# Fitting a helical minibinder to a DUF4468 protein

The target was a DUF4468 domain-containing protein, possibly represented here by just one domain. Its binding site spanned several strands and neighboring loops, with a mixture of aromatic, charged and glycine residues.

Target sequence: MENSLKGFLILLIATICSSHNTFAGDKTPINNTIDSVAAIKKIRADFTLINKQLKFFRKRTKDAFGMSAEGGVVTGYYSKGALKKIHCVFYGETGKTEADYYLNNKNLFFLYKKETVYDKPISLKGFKIKNSTEYRYYLSGGKVIKKIIKPNTSLLLSYSQIEAELEQIMALLDEK

The starting design, a 64-residue minibinder with three helices: MSKRDPEQERVVRRRAMRLAKFLFRQDPSYREEFERALKASGGDYAVVYVLMRGLYHAYMARHR

The two are predicted to dock like this:
Amino acid sequence: MENSLKGFLILLIATICSSHNTFAGDKTPINNTIDSVAAIKKIRADFTLINKQLKFFRKRTKDAFGMSAEGGVVTGYYSKGALKKIHCVFYGETGKTEADYYLNNKNLFFLYKKETVYDKPISLKGFKIKNSTEYRYYLSGGKVIKKIIKPNTSLLLSYSQIEAELEQIMALLDEK
Amino acid sequence: MSKRDPEQERVVRRRAMRLAKFLFRQDPSYREEFERALKASGGDYAVVYVLMRGLYHAYMARHR
């Protein structure tokens, strides 16, 4: 209860506090050497395969009330008991965050996030999308090896922040 | 009287219903609050959403 609430409030705030998200050990340049290229290619193949097989996976869905200003939904997708993907939606008065976590043997190897910001609260007439930002993180060996942000912004999560968010989400999925 | 874009209306209704369903699971008396707001507003889910959000935050503050 208490841990989940604090973590997701931090998650929403963390997208605002970009300077804290990009500290020191995360200055690794995104690198397209032969090893990085092969790793990126494998990661793309792996999450593509997961998405193609998604309809055959078992699902477990949890309400994430207390994890954001207006709650959310977390869905875990399991193949033979192994968690392969987590789809999340978190709601706020002026926006929402969607995320897809892709895992292999409990290791996160790809994260897609989409942040939608409305120009006013959804209770008001004529609200429109003010900003929509997509983030793609490729991960290997305990670090982010590639980042794609569209449109380009300075708001980035460090590996440790990504892991902390994932830990809270997985804890929710494991409750009962 | 306003005319919301159908997609905007679906967004607001979906959000209102999510909050409402959570509250209904906590205490069935919230259903009476929901029904009253829906009737009084003439089916305006923006009004219902604001009320449900307020009730949700009050609930969470009491059960923190």

The binder's first helix reached from the target's I122 and F127, across E70 and Y91, to D63 and F65. Its third helix also met the target, and its N-terminal loop lay by the target's K125.

A script chose the substitutions, making each variant from the best design so far, called the parent. All structures and binding changes described here were computed by a model that scored predicted interfaces, and none was measured.

## The two helices around the target's E70

The first variant was L19F/Y49R/R53A. In helix 1, L19 had only grazed the target's F65 and E70. In helix 3, Y49 had hydrogen-bonded to the target's E70 and rested against I122 and S123, while R53 had touched E70 and formed a salt bridge with E93. The variant was predicted to bind far worse. It could not be placed reliably on the target, so its contacts were unknown, but removing two partners of E70 at once was a plausible cause.

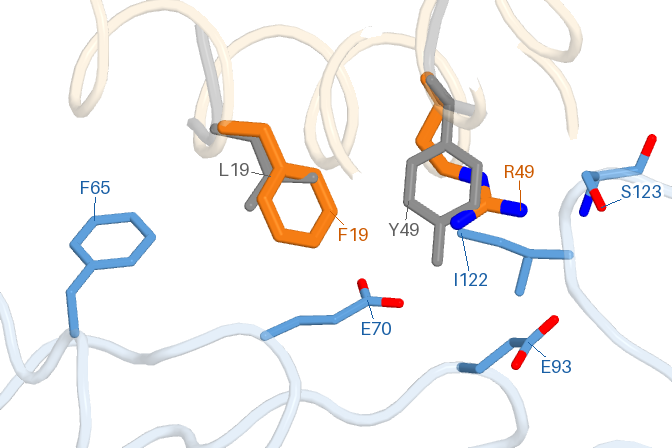
Y49R and L19F, laid onto the parent's pose near target F65, E70, E93, I122 and S123, with old side chains in gray, new ones in orange and target residues in blue. These views use one predicted model apiece and draw its polar contacts as dashes; the text follows the consensus of the predictions, so the two can differ.

R18V/L19R/R53Q changed two of the same positions, along with R18 in helix 1, which had lain against the target's G72 and Y91 and hydrogen-bonded to the G72 backbone. This design was inferior by the score, and its placement was uncertain. Glutamine could not have kept the charge pairing with the target's E93, though any of the three changes might have contributed.

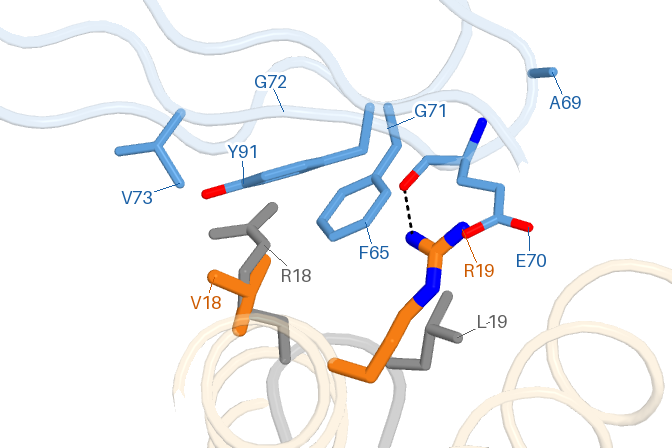
R18V and L19R beside target F65, E70, G72 and Y91.

R15A/R25F/Y49W replaced the binder's Y49 and two arginines of helix 1. R15 had formed a salt bridge with the target's E70, leaned on Y91 and I122, and hydrogen-bonded to the G92 backbone. R25 had paired with the target's D63. Predicted binding was far worse, and no dependable pose emerged. Neither alanine nor phenylalanine can form a salt bridge, which probably accounted for part of the loss.

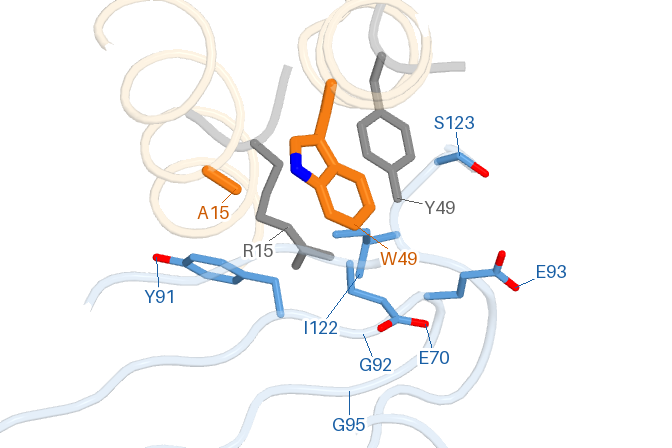
Y49W and R15A near target E70, Y91, G92 and I122.

## The N-terminal loop and the helices beside it

S2E altered a serine in the binder's N-terminal loop that had just brushed the target's K125. The variant was predicted to bind about as well as the parent, which was retained. The glutamate lay against K125 without forming a salt bridge, and such a peripheral contact may have been worth little.

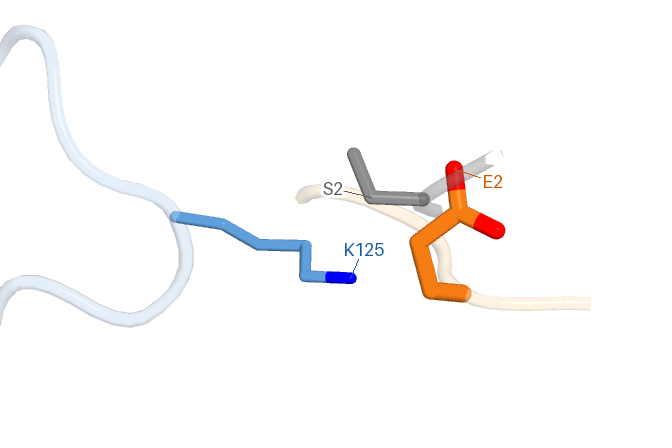
S2E next to target K125.

Q8D/R15K/Y49F/Y56V made conservative changes to R15 and Y49, both partners of the target's E70. It also replaced Q8, which had touched the target's F127 and hydrogen-bonded to its backbone, and Y56, which had met the target's F65 and the G66 backbone. By the score it was far inferior, with no trustworthy pose. Even conservative changes can remove useful chemistry: phenylalanine lacks tyrosine's hydroxyl, and lysine cannot reproduce arginine's spread of hydrogen bonds. Either loss could have mattered here.

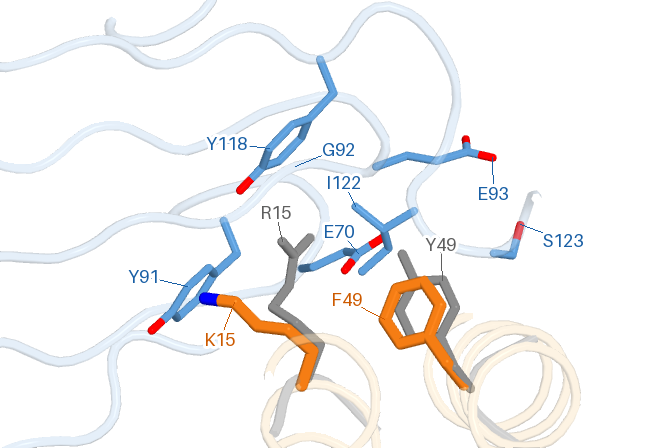
R15K and Y49F, laid onto the parent's pose among target E70, Y91, G92, I122 and S123.

In Q8D/R15V/R25H/Y49F, the same changes at binder positions 8 and 49 accompanied replacement of the arginines that had paired with the target's E70 and D63. This too was predicted to bind far worse. Its contacts could not be established, but taking positive charge away from an acidic surface was a likely liability.

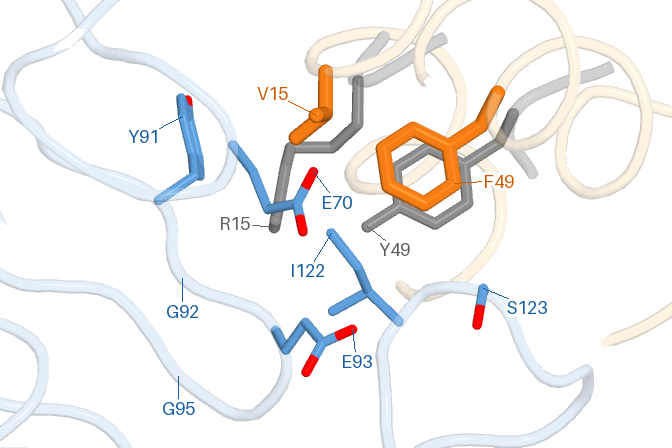
R15V and Y49F with target E70, Y91, I122 and S123.

## Positions bordering the contact face

K21R/A37V/V47I made one change in each helix, all at residues without a consistent target contact. Predicted binding was essentially unchanged, and the parent stayed. The new side chains did not engage the target either, which fitted the neutral result.

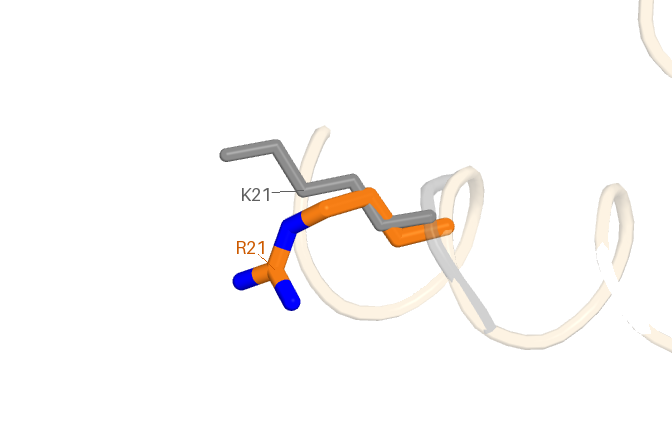
K21R, with no target residue near enough to be drawn.

L19A shortened the helix 1 leucine that had lightly touched the target's F65 and E70. The variant was predicted to bind worse and could not be positioned with confidence. Those faint contacts hardly explained the result. The leucine may have filled space at the interface or supported neighboring binder side chains.

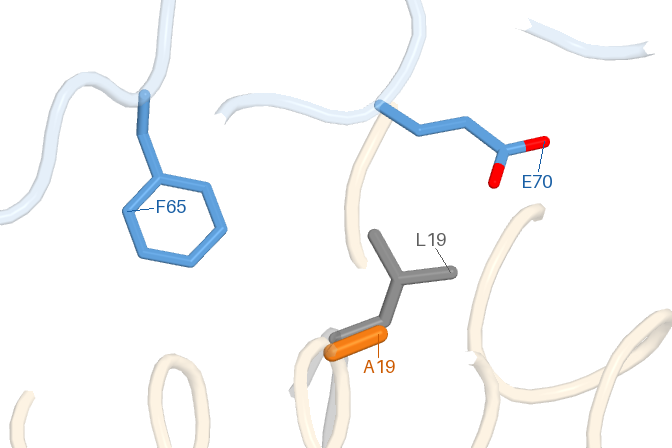
L19A beside target F65 and E70.

Y49R/L51Y/M52F was confined to helix 3. Y49 had engaged the target's E70, I122 and S123, whereas L51 and M52 had made no lasting contact. The design was far inferior by the score, and its pose was unresolved. Arginine might seem a natural partner for E70, but it may have been a poor substitute for the tyrosine ring. The two new aromatic residues could also have disturbed the binder's own packing.

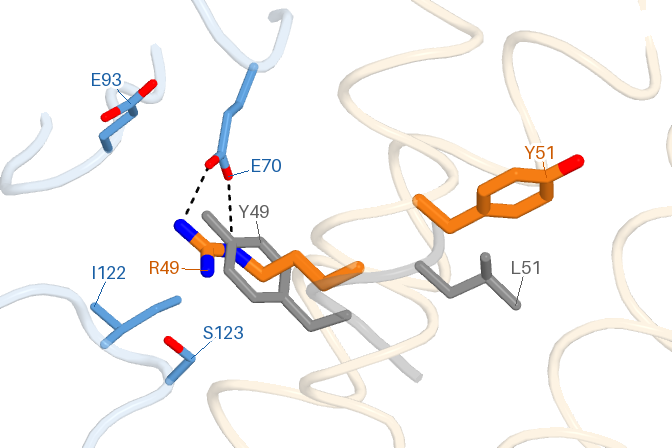
Y49R and L51Y, shown with target E70, E93, I122 and S123.

## The strand surface around the target's G72 and Y91

R4Y/R18L/A46L was again made from the starting design. In the binder's loop, R4 had hydrogen-bonded to the backbone of the target's S123 and touched K125. R18 had lain over the target's G72 and Y91, and A46 in helix 3 had met S123. The variant was predicted to bind better and became the parent.

L18 spread across the target's D63, F65, G71, G72, V73 and Y91. L46 still touched S123, and Y4 had no stable contact. The binder's Q8 moved its hydrogen bonding from the F127 backbone to those of the target's I122 and L124, while R15 gained a bond to the target's G95 backbone. Glycines leave a shallow surface that leucine may have covered well, although the three substitutions were not tested separately.

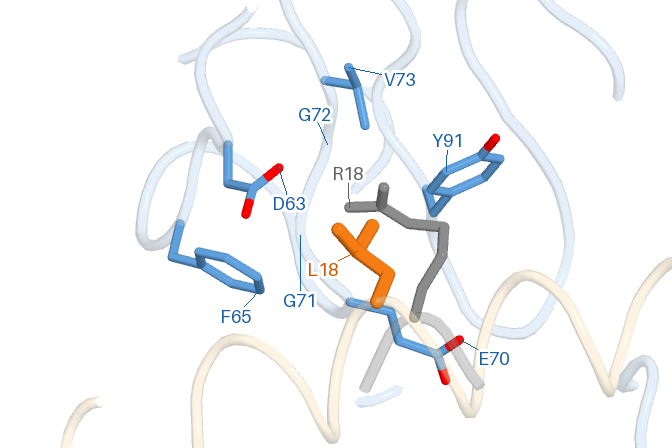
R18L over target D63, F65, G71, G72, V73 and Y91.

Q8M/L18Y/Y49M replaced that leucine and two hydrogen-bonding residues: Q8, linked to the target's I122 and L124 backbones, and Y49, linked to E70. Predicted binding was far worse. In a shifted pose, M8 touched the target's F127 and I129, and M49 kept I122 and S123 but lost E70. Y18 hydrogen-bonded to the target's G72 backbone but gave up D63 and F65. The new nonpolar contacts apparently did not make up for the lost polar ones.

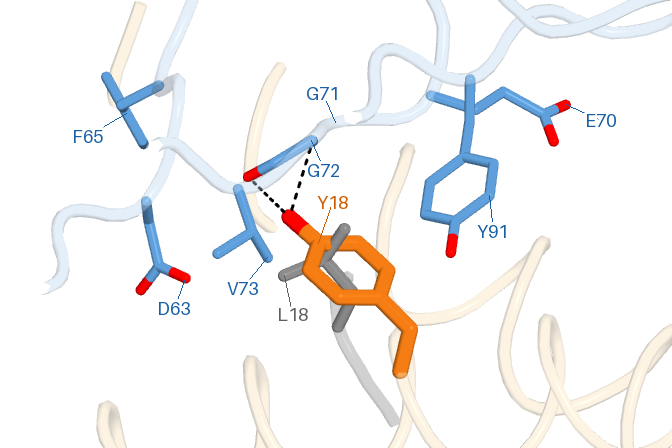
L18Y near target G71, G72, V73 and Y91.

K3D/L18F/L19Q/Y56V changed L18 on the same strand surface, along with L19, now resting against the target's E70, and Y56, against F65. K3 in the binder's loop had no regular partner. The result was inferior to the parent by the score. D3 formed a salt bridge with the target's K125 and V56 retained F65, but F18 lost D63 and Q19 scarcely reached E70. The binder's K21 also lost a salt bridge it had acquired with D63, and R53 switched its bridge from the target's E93 to E70. Losing L19 may have contributed, as the L19A result suggested.

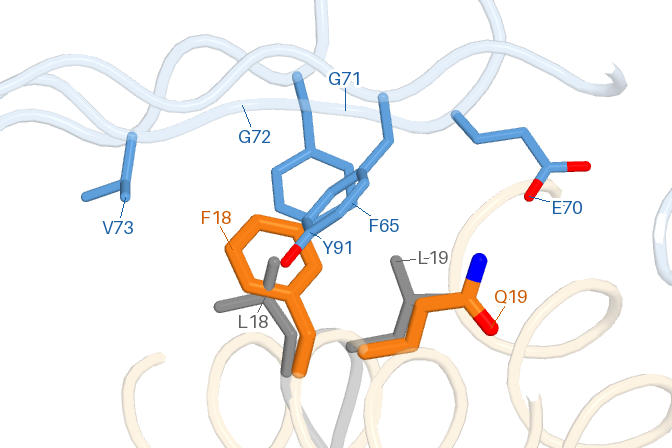
L18F and L19Q near target F65, E70, G72 and Y91, with the parent laid onto the new pose.

## Helix 1 and the flanks of the site

V11E put a charge in place of a helix 1 valine that had nestled against the target's I122 and F127. The variant was predicted to bind better, and it was carried forward. With a shift in pose, E11 formed a salt bridge with the target's K96, hydrogen-bonded to Y118, and touched Y91 and I122. Here the gain belonged to a single substitution. The carboxylate probably reached polar partners that valine could not use, outweighing the backbone hydrogen bonds that the binder's Q8 lost.

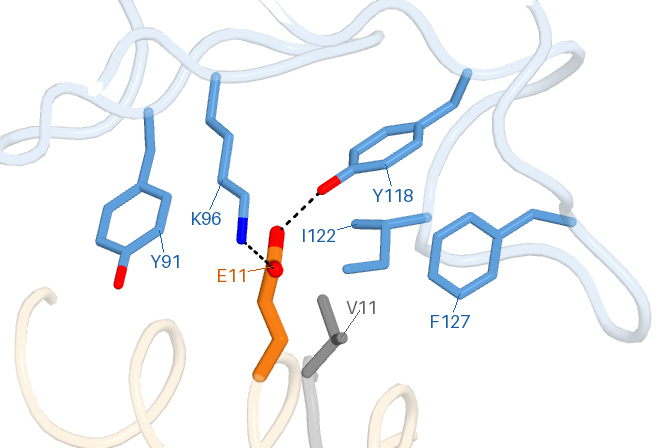
V11E among target Y91, K96, Y118, I122 and F127.

Next came R10E/R14A/K39A/Y56H. Neither R10 in helix 1 nor K39 in helix 2 had a persistent contact, while R14 had skimmed the target's Y91 and Y56 had rested on F65. Superior by the score, this design became the parent. A14 settled against the target's Y91, H56 only brushed A69, and E10 and A39 remained unengaged. The binder's E11 gained packing against the target's Y118, and R25 met F65 as L18 left it. A small residue at position 14 may have allowed a closer fit, but the reduced positive charge could also have helped.

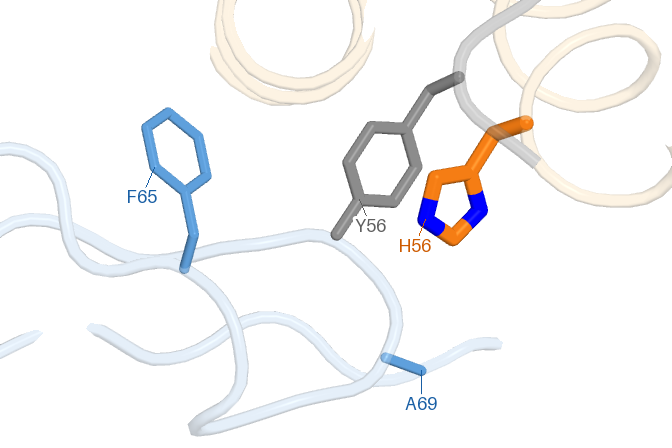
Y56H beside target F65 and A69.

K3N/R15L/L18A/L46V changed the unengaged K3 and three interface residues. R15 had held the target's E70 and the G92 and G95 backbones, L18 had covered the patch around G72, and L46 had touched S123 and K125. The variant was predicted to bind far worse, and no reliable complex was obtained. Leucine could make none of R15's polar bonds, and the smaller residues at 18 and 46 probably covered less of the target.

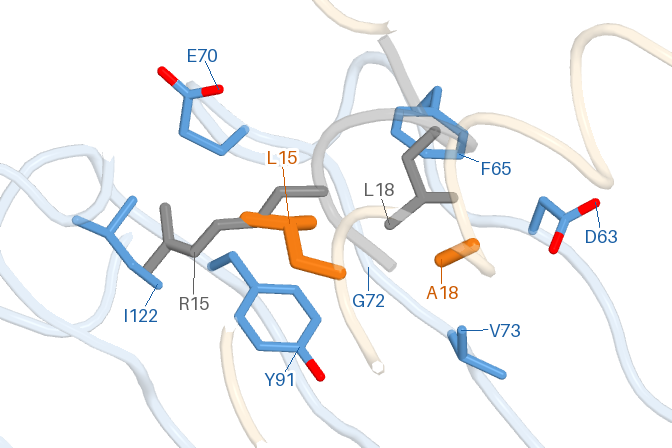
R15L and L18A with target D63, E70, G72, Y91 and I122.

S2E/D5T/E33I/H57L altered two residues in the binder's N-terminal loop and one each in helices 2 and 3, none in steady contact with the target in this parent. It was predicted to bind better and was kept. Of the new residues, only E2 engaged the target, at K125. The binder's Y4, however, now touched the target's F127 and hydrogen-bonded to the I122 backbone. The loop may have become better seated, but S2E alone had been neutral in the starting design, and no single change could be credited.

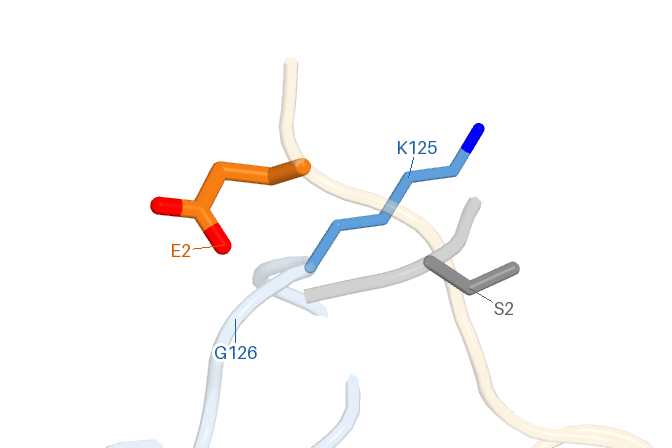
S2E near target K125 and G126, with the parent laid onto the new pose.

## The interface as a whole

That variant was the best overall and was predicted to bind far better than the start, with a confidently modelled interface. It carried S2E/R4Y/D5T/R10E/V11E/R14A/R18L/E33I/K39A/A46L/Y56H/H57L.

Final sequence: MEKYTPEQEEEVRARAMLLAKFLFRQDPSYREIFERALAASGGDYLVVYVLMRGLHLAYMARHR

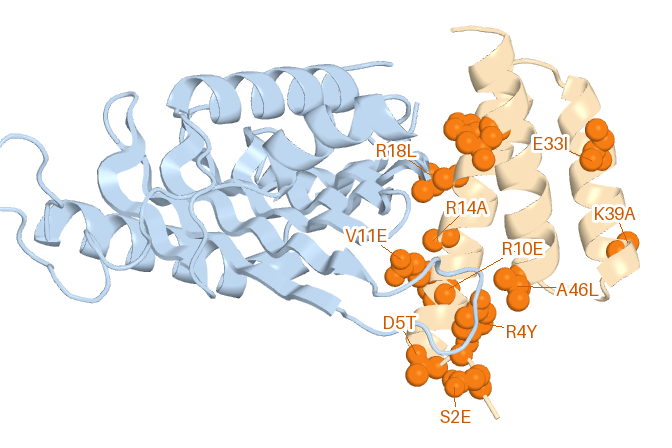
The whole final complex, with the target in pale blue, the binder in pale orange and side chains that differ from the start as orange spheres.

The predictions favored a polar center built around the target's E70. The binder's R15 supplied a salt bridge and bonds to nearby backbone, Y49 supplied a hydroxyl for E70 and packing against I122 and S123, and R53 bridged to both E70 and E93. Every variant that replaced R15 or Y49 was predicted to bind far worse, though each carried other changes too.

Around that center, the clearest evidence favored glutamate at binder position 11, facing the target's K96 and Y118, and leucine over alanine at 19. Combined substitutions also supported leucine at 18 over the glycine patch, alanine at 14 against Y91, and leucine at 46 by S123. In the best design, the binder's E2, Y4 and Q8 held the target loop running from I122 to F127.

The predictions argued against removing the polar groups of R15 and Y49, even conservatively, and against replacing L19. Smaller or aromatic residues at binder position 18 appeared only in inferior variants. Overall, they favored medium-sized aliphatic packing on this target's shallow strand surface, with well-matched partners for its charged residues.